# Reshaping an antibody against the KH domain of ribosomal protein uS3

We begin with an antibody Fv that lays its third heavy-chain loop along a strand of its target, backbone to backbone. The other heavy loops rest on the adjoining sheet, while the light chain reaches a short helix and the loop after it. The target is the type-2 KH domain of small ribosomal subunit protein uS3 from Pseudomonas aeruginosa.

Here is the target: VREYLQDKLKSASVSRIDIHRPAQTARITIHTARPGIVIGKKGEDVEKLRQDLTKQMGVPVHINIEEIR

And here is our starting design: VH: QVQLVESGGGVVRPGRSLRLSCAASGFTFLVYSMNWVRQAPGKGLEWVAYINDDGSEKYYRDSVKGRFTISRDDSKNTLYLQMNSLRTEDTAVYYCARSYPFTLRRRGGYQYFDVWGLGTTVTVSS VL: DIVMTQSPLSLSVTPGEPASISCRSSQSLVLDNDNSFLDWYLQKPGHSPQLLIYLASNRASGVPDRFSGSGSGTEYTLKISRVEAEDVGVYYCMQGVQDPVTFGQGTKLEIK

Here is the predicted structure of the unmutated complex.
């Protein structure tokens, strides 16, 4: 999962990815200088990312984006 | 079927308390951020409070800070709003609303409310 | 707080004709490059609100394609290409870019 996210988000200046798996779910926090790139046009990129992770991890996924400077 | 059903509204005098509940079904409650939005009679919509998916962040509109507390019990798929020191201006229909399971934390979170409850009426009068 | 101002506040439309509702924000709703955190809701008479448009231009699931959203920065528009009787109600814009989340005053749409 971490390697997948690092590859997908290369252009987003991601400094850190936190993965939490509480209670048969996943909470993924992406620390980035470029949140707009993670979100994508019309939010399509973050929704596709959430869907792909849900399929890959087999649990419901919440994506949290934290902007860094 | 995704559904939100509020309860706990009623008629109370100023200074009293009420606790609203919002029962969630048809989706995985614990990955969603949740909100309370209210609507005074004949008026528009007004956001009241927010709680994120794990309950670690809570935000309130200024006029209810210190009086209202949002909470969630993921084992019961239920959102709560504890309303203390009620005022006549708190009179409204209260809706619970589900936020999309994506947040942008530095700015208090990005929100759009894709599922709304049926509403519960709170009347605060002398 | 970001102030959201809708116009008109009331609108009467002949069935089959287009309708347009404007929403102006006191600050830009654009984050980074092109995402506008502006949503539209419809509250039909006697019902709770329902999401119509999110991120300025995306139609929510089940929303007919006669509804469209556009705009950027501080000015946004909801258009209905051909108004139908089921479209009556109050339309609200909402910004979700910063706390507190704030709504416009609402625009009541009626059928002539």
């Amino acid at each position: 999962v971490r390697e997948y996210l690092q590859d997908k988000l290369k252009s987003a200046s991601v400094s850190r990815i936190d993965i939490h798996r509480p209670a048969q779910t996943a909470r993924i926090t992406i620390h980035t200088a470029r949140p707009g790139i993670v979100i994508g046009k019309k939010g399509e990129d973050v929704e596709k990312l959430r869907q792909d992770l849900t399929k890959q991890m087999g649990v419901p996924v919440h994506i949290n984006i934290e902007e860094i400077r | 079927q995704v559904q939100l059903v509020e309860s706990g509204g009623g008629v109370v005098r100023p200074g009293r308390s009420l606790r609203l509940s919002c029962a969630a079904s048809g989706f995985t409650f614990l990955v969603y951020s949740m909100n309370w939005v209210r609507q005074a009679p004949g008026k528009g919509l007004e956001w009241v409070a927010y709680i994120n998916d794990d309950g670690s962040e809570k935000y309130y509109r200024d006029s209810v800070k210190g009086r209202f507390t949002i909470s969630r019990d993921d084992s019961k798929n239920t959102l709560y709003l504890q309303m203390n020191s009620l005022r006549t201006e708190d009179t409204a229909v209260y809706y619970c609303a589900r936020s999309y399971p994506f947040t942008l934390r530095r700015r208090g979170g990005y929100q759009y409310f894709d599922v709304w409850g049926l509403g519960t009426t709170v009347t605060v009068s002398s | 707080d970001i102030v959201m101002t809708q116009s008109p506040l009331s609108l009467s439309v002949t069935p089959g004709e287009p309708a347009s509702i404007s929403c102006r924000s006191s600050q830009s709703l654009v984050l980074d490059n092109d995402n506008s955190f502006l949503d539209w809701y419809l509250q039909k008479p006697g019902h709770s609100p329902q999401l119509l448009i999110y991120l300025a231009s995306n139609r929510a699931s089940g929303v007919p394609d006669r509804f469209s959203g556009s705009g950027s920065g501080t000015e946004y528009t909801l258009k209905i290409s051909r108004v139908e009787a089921e479209d009556v109600g109050v339309y609200y814009c909402m910004q979700g870019v910063q706390d507190p989340v704030t709504f416009g005053q609402g625009t009541k749409l009626e059928i002539k």

Numbering runs sequentially along each chain, without an antibody numbering scheme. Every structure and every change in binding comes from a model's prediction, and nothing is measured.

At the centre, heavy P101, T103 and R105 pair their backbones with target I63 and I65. Between them, heavy F102 meets target I39 and V46, and heavy L104 meets target I65. Around the edge, heavy D53 and D54 form salt bridges with target R27, as heavy R105 and R106 do with target E66 and E67. Each round starts from the best design so far, which we call the reference.

## Round 1: Heavy 53 and 102, light 32

We swap D to E at heavy position 53, F to W at heavy position 102, and D to S at light position 32. Once these swaps are made, the predicted interaction is slightly strengthened.

Heavy W102 keeps the contacts with target I39 and V46 and also reaches I63, so the larger ring may fill this hydrophobic patch better. Light S32 gives up a hydrogen bond to the backbone of target G36 and touches target P35, and a negative charge near target E67 disappears. Heavy E53 stays against target R27 and H62 but loses its salt bridge. We cannot divide the credit, and all three swaps go forward.

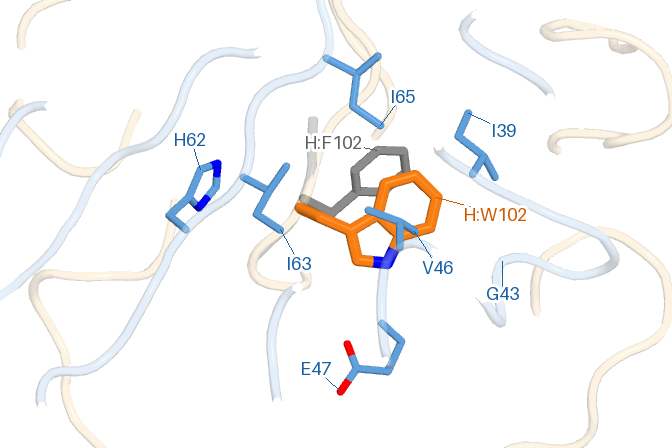
F to W at heavy position 102, with the old side chain gray, the new one orange, and target residues including I39, V46 and I63 blue. Only one of the repeated predictions is pictured each time, with dashes for its possible hydrogen bonds; a bond that most other predictions lack is treated as absent in the text.

## Round 2: Heavy 105

We swap R to D at heavy position 105. By the model's reckoning, this variant is a far weaker binder than the reference.

The arginine pairs its backbone with target I65 and lies against target E66. With aspartate, the model cannot place the antibody reliably. A likely reason is repulsion, since we have put an acid beside target E66 and E67. We keep the arginine.

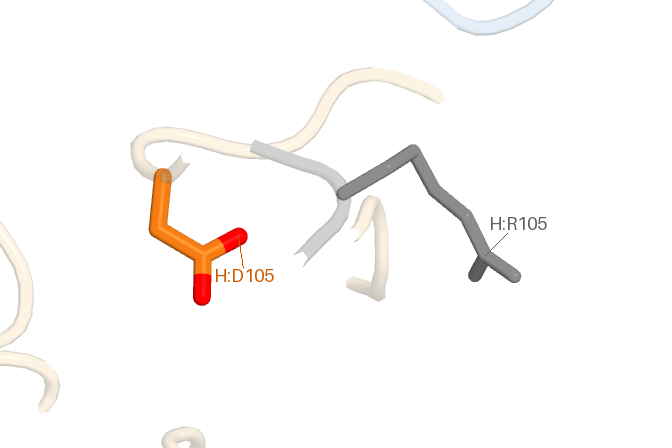
R to D at heavy position 105, with the old binder laid onto the new pose and no target residue near enough to draw.

## Round 3: Light 35

Next comes N to P at light position 35. The prediction marks this variant as slightly affinity-enhancing.

The asparagine hydrogen-bonds to the backbone of target G40 and K42, whereas proline rests against target I39. Elsewhere, heavy V31, light S32 and light L55 lose their packing with target H62, P35 and K42, respectively. Perhaps a compact nonpolar ring beside the hydrophobic patch outweighs those losses. Proline joins the reference.

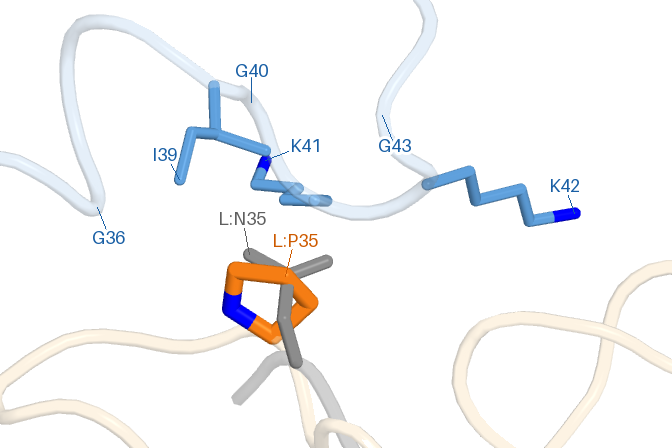
N to P at light position 35, beside target I39, G40 and K42.

## Round 4: Heavy 104

Once we swap L to E at heavy position 104, the predicted interaction is severely undermined.

Leucine nestles against target P35 and I65, both nonpolar. The glutamate variant has no dependable pose to inspect, but burying a charge on such a surface would mean stripping away its water without offering a partner. That plausibly explains the loss, and leucine stays.

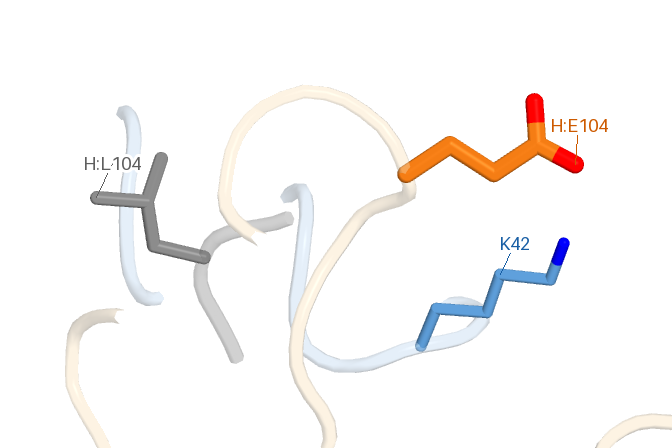
L to E at heavy position 104, with the old binder laid onto the new pose and target K42 drawn.

## Round 5: Heavy 103

Now we try T to Y at heavy position 103. The model reckons this variant a weaker binder than the reference.

Tyrosine preserves the backbone pairing with target I63 and I65 and a hydrogen bond to target N64. It even adds packing against target H62 and N64, so the contacts do not explain the loss. One possibility is that threonine, which branches close to the backbone, better supports the loop's extended shape. We keep threonine.

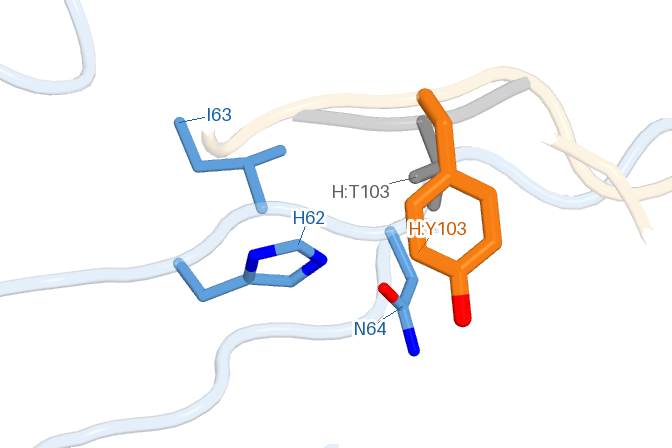
T to Y at heavy position 103, beside target H62, I63 and N64.

## Round 6: Heavy 101 and 104, light 35

We combine P to E at heavy position 101, L to I at heavy position 104, and P to L at light position 35. This variant is predicted to be affinity-lowering.

In the reference, heavy P101 touches target R50 and bonds through its backbone to target H62 and I63. Heavy L104 covers target P35 and I65, and light P35 meets target I39. The variant's placement is too uncertain to show what replaces these contacts, and we cannot blame any single swap. None goes forward.

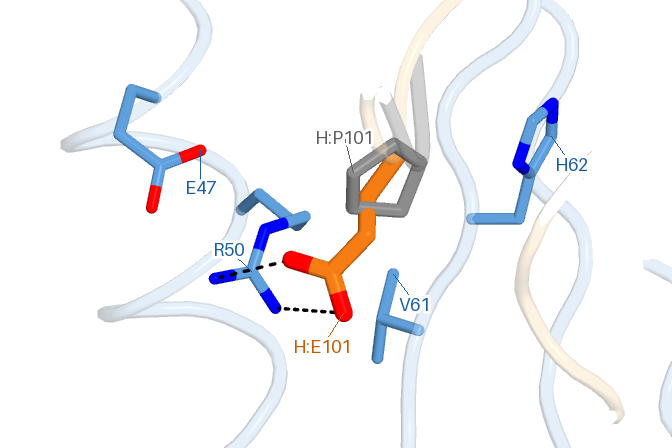
P to E at heavy position 101, with target E47, R50, V61 and H62.

## Round 7: Light 33

Once we swap N to E at light position 33, the modelled interaction is a little stronger.

Asparagine only grazes target R34 and I37. Glutamate, longer and negatively charged, forms a salt bridge with that arginine, and neighbouring light D34 gains contact with target K41. An acid seems to suit this basic edge of the target, and we carry it forward.

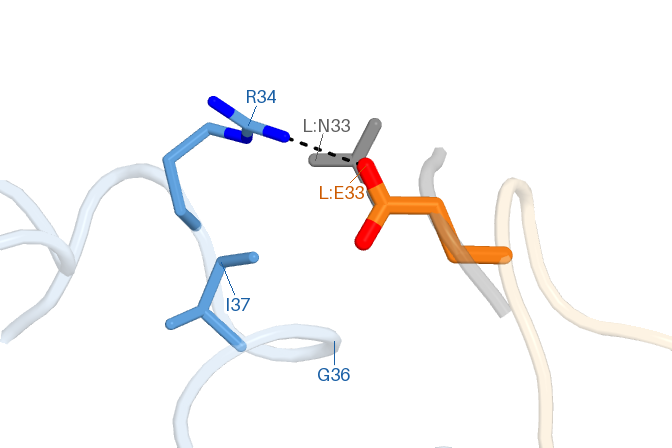
N to E at light position 33, near target R34, G36 and I37.

## Round 8: Heavy 53

We swap E to D at heavy position 53, restoring the starting residue. By the model's estimate, this variant binds about as well as the reference.

Glutamate lies against target R27 and H62 and hydrogen-bonds to target N64. The shorter aspartate loses that bond and makes a salt bridge to target R27, while heavy D54 loses its own. The neighbouring acids appear simply to trade roles. The reference keeps glutamate.

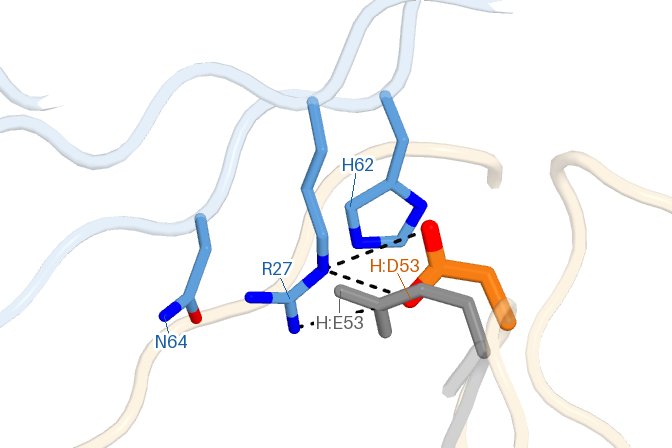
E to D at heavy position 53, with target R27, H62 and N64.

## Round 9: Heavy 100

Here we swap Y to T at heavy position 100. The computation classes this variant as affinity-enhancing.

Although tyrosine contacts target E47 in the starting design, by now it merely brushes target H62, and threonine does the same. Direct contacts therefore leave the gain unexplained, though the smaller residue might help the loop settle. Threonine enters the reference.

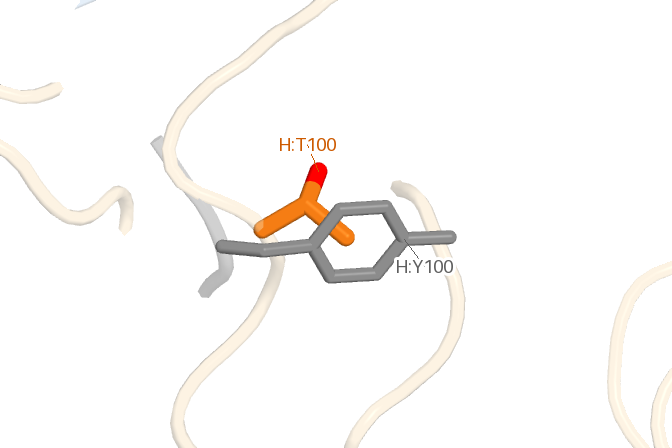
Y to T at heavy position 100, with no target residue close enough to show.

## Round 10: Heavy 101

Once we swap P to Q at heavy position 101, the predicted hold on the target is strengthened.

Glutamine retains proline's contact with target R50 and its backbone bonds to target H62 and I63. It adds hydrogen bonds to target R50 and the backbone of target V61. Meanwhile, heavy E53 shifts its hydrogen bond from target H62 to N64 and gains packing against target R27. Greater reach or a freer backbone may contribute as much as the new bonds. We keep glutamine.

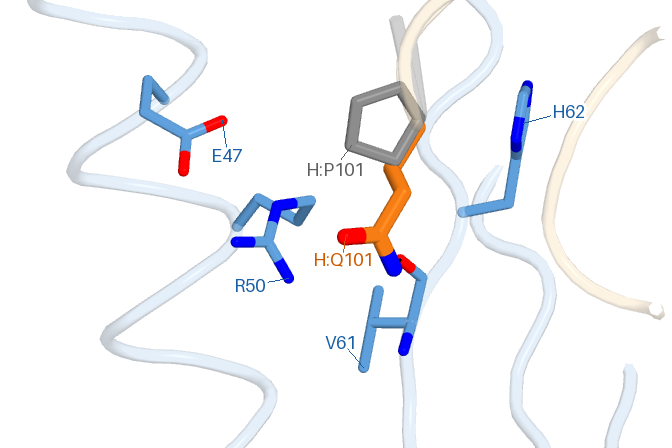
P to Q at heavy position 101, among target E47, R50, V61 and H62.

## Round 11: Heavy 103

We try T to I at heavy position 103. The model judges this variant a slightly weaker binder than the reference.

The backbone pairing survives, but the hydrogen bond to target H62 gives way to packing against target H62 and N64. Heavy Q101 also loses its bond to target V61. Isoleucine has threonine's branching without its hydroxyl, and tyrosine has a hydroxyl on a much larger frame, so this site seems to prefer something both small and polar. Threonine stays.

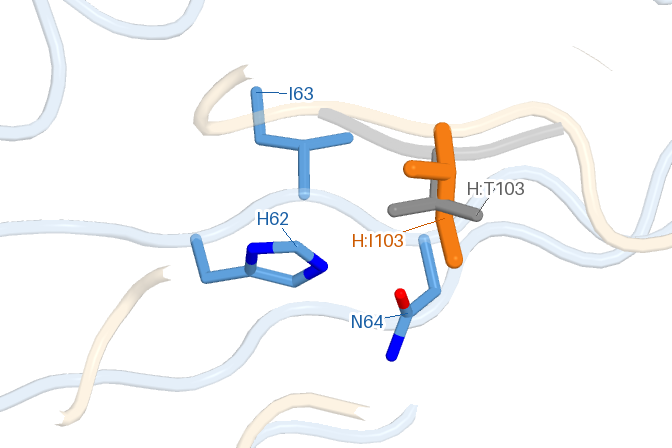
T to I at heavy position 103, alongside target H62, I63 and N64.

## Round 12: Heavy 101

Now we swap Q to F at heavy position 101. This variant is predicted to be roughly affinity-preserving.

Phenylalanine keeps the backbone bonds but loses the side-chain hydrogen bonds to target R50 and V61, spreading instead over target V46, E47 and R50. Among other shifts, heavy W102 reaches target I65 and heavy E53 loses its salt bridge to target R27. Broader packing apparently can stand in for polar bonds here. With no clear gain, we retain glutamine.

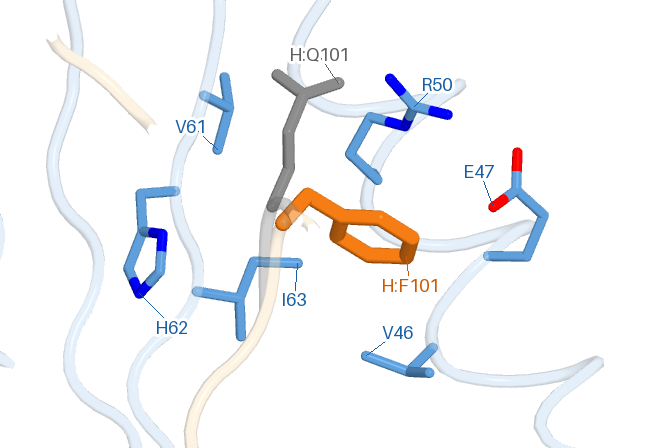
Q to F at heavy position 101, with target residues including V46, E47 and R50.

## Round 13: Light 35

Once we swap P to W at light position 35, the computed interaction is greatly weakened.

Like proline, tryptophan touches target I39, and it adds packing and a hydrogen bond at target G36. Heavy T103 moves its hydrogen bond from target H62 to N64. Nothing here accounts for so large a drop. The bulky ring may be awkward to accommodate, or the light loop may miss proline's rigidity. Proline remains.

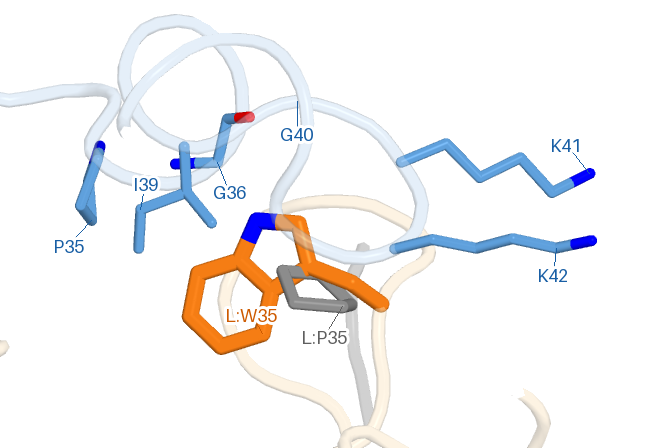
P to W at light position 35, with target residues including G36, I39 and K42.

## Round 14: Heavy 53 and 101, light 99

We combine E to D at heavy position 53, Q to P at heavy position 101, and D to F at light position 99. By the model's reckoning, this is about as good a binder as the reference.

Heavy D53 keeps the salt bridge to target R27 and hydrogen-bonds to target H62 instead of N64. Heavy P101 loses glutamine's side-chain hydrogen bonds but keeps the backbone ones. Neither residue at light position 99 makes lasting contact with the target. Round 10 would lead us to expect a cost from proline, so the other swaps may compensate, but we cannot separate their effects. The reference is unchanged.

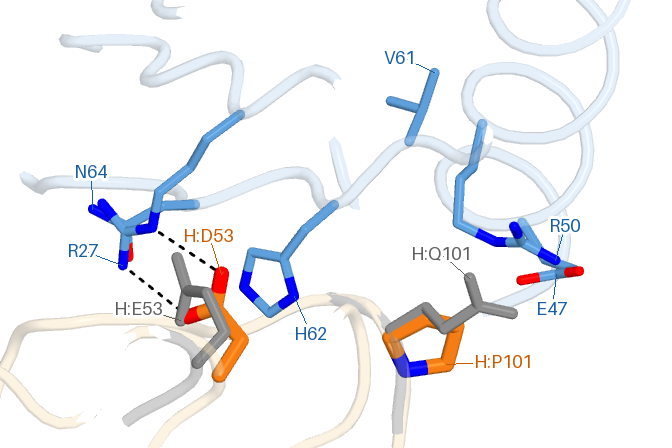
Q to P at heavy position 101 and E to D at heavy position 53, with target residues including R27, R50, H62 and N64.

## What this target wants

Our best design is the one from round 10: VH: QVQLVESGGGVVRPGRSLRLSCAASGFTFLVYSMNWVRQAPGKGLEWVAYINEDGSEKYYRDSVKGRFTISRDDSKNTLYLQMNSLRTEDTAVYYCARSTQWTLRRRGGYQYFDVWGLGTTVTVSS VL: DIVMTQSPLSLSVTPGEPASISCRSSQSLVLSEDPSFLDWYLQKPGHSPQLLIYLASNRASGVPDRFSGSGSGTEYTLKISRVEAEDVGVYYCMQGVQDPVTFGQGTKLEIK

It carries heavy E53, T100, Q101 and W102, with light S32, E33 and P35. It is predicted to bind far better than the start, with moderate confidence in the modelled interface.

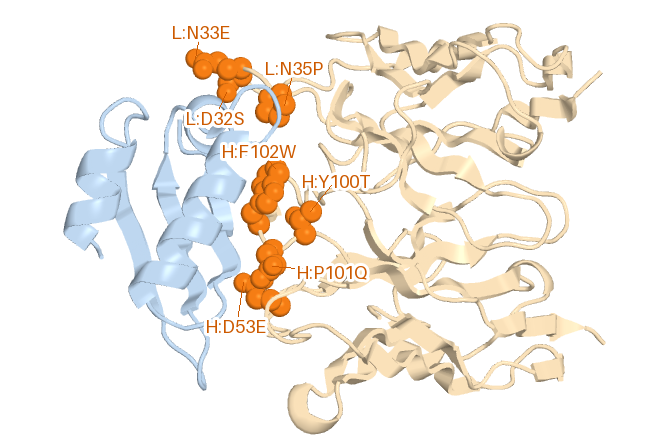
The whole final complex, with the target pale blue, the binder pale orange, and side chains that differ from the start as orange spheres.

The predictions favour a heavy loop whose positions 101 to 105 pair with the target strand at I63 and I65. Along it, they favour glutamine or phenylalanine at 101, an aromatic at 102, small polar threonine at 103, and hydrophobic leucine at 104. Just before it, at heavy 100, threonine is preferred to tyrosine for reasons the contacts do not reveal.

Around that core, they favour complementary charges: acids at heavy 53 and 54 for target R27, glutamate at light 33 for target R34, and arginines at heavy 105 and 106 for target E66 and E67, although heavy 54 and 106 are never varied. At light 35, compact proline suits target I39.

What they steer us away from is an acid at heavy 104 or 105, and a large ring at heavy 103 or light 35, even when that ring appears to add contacts.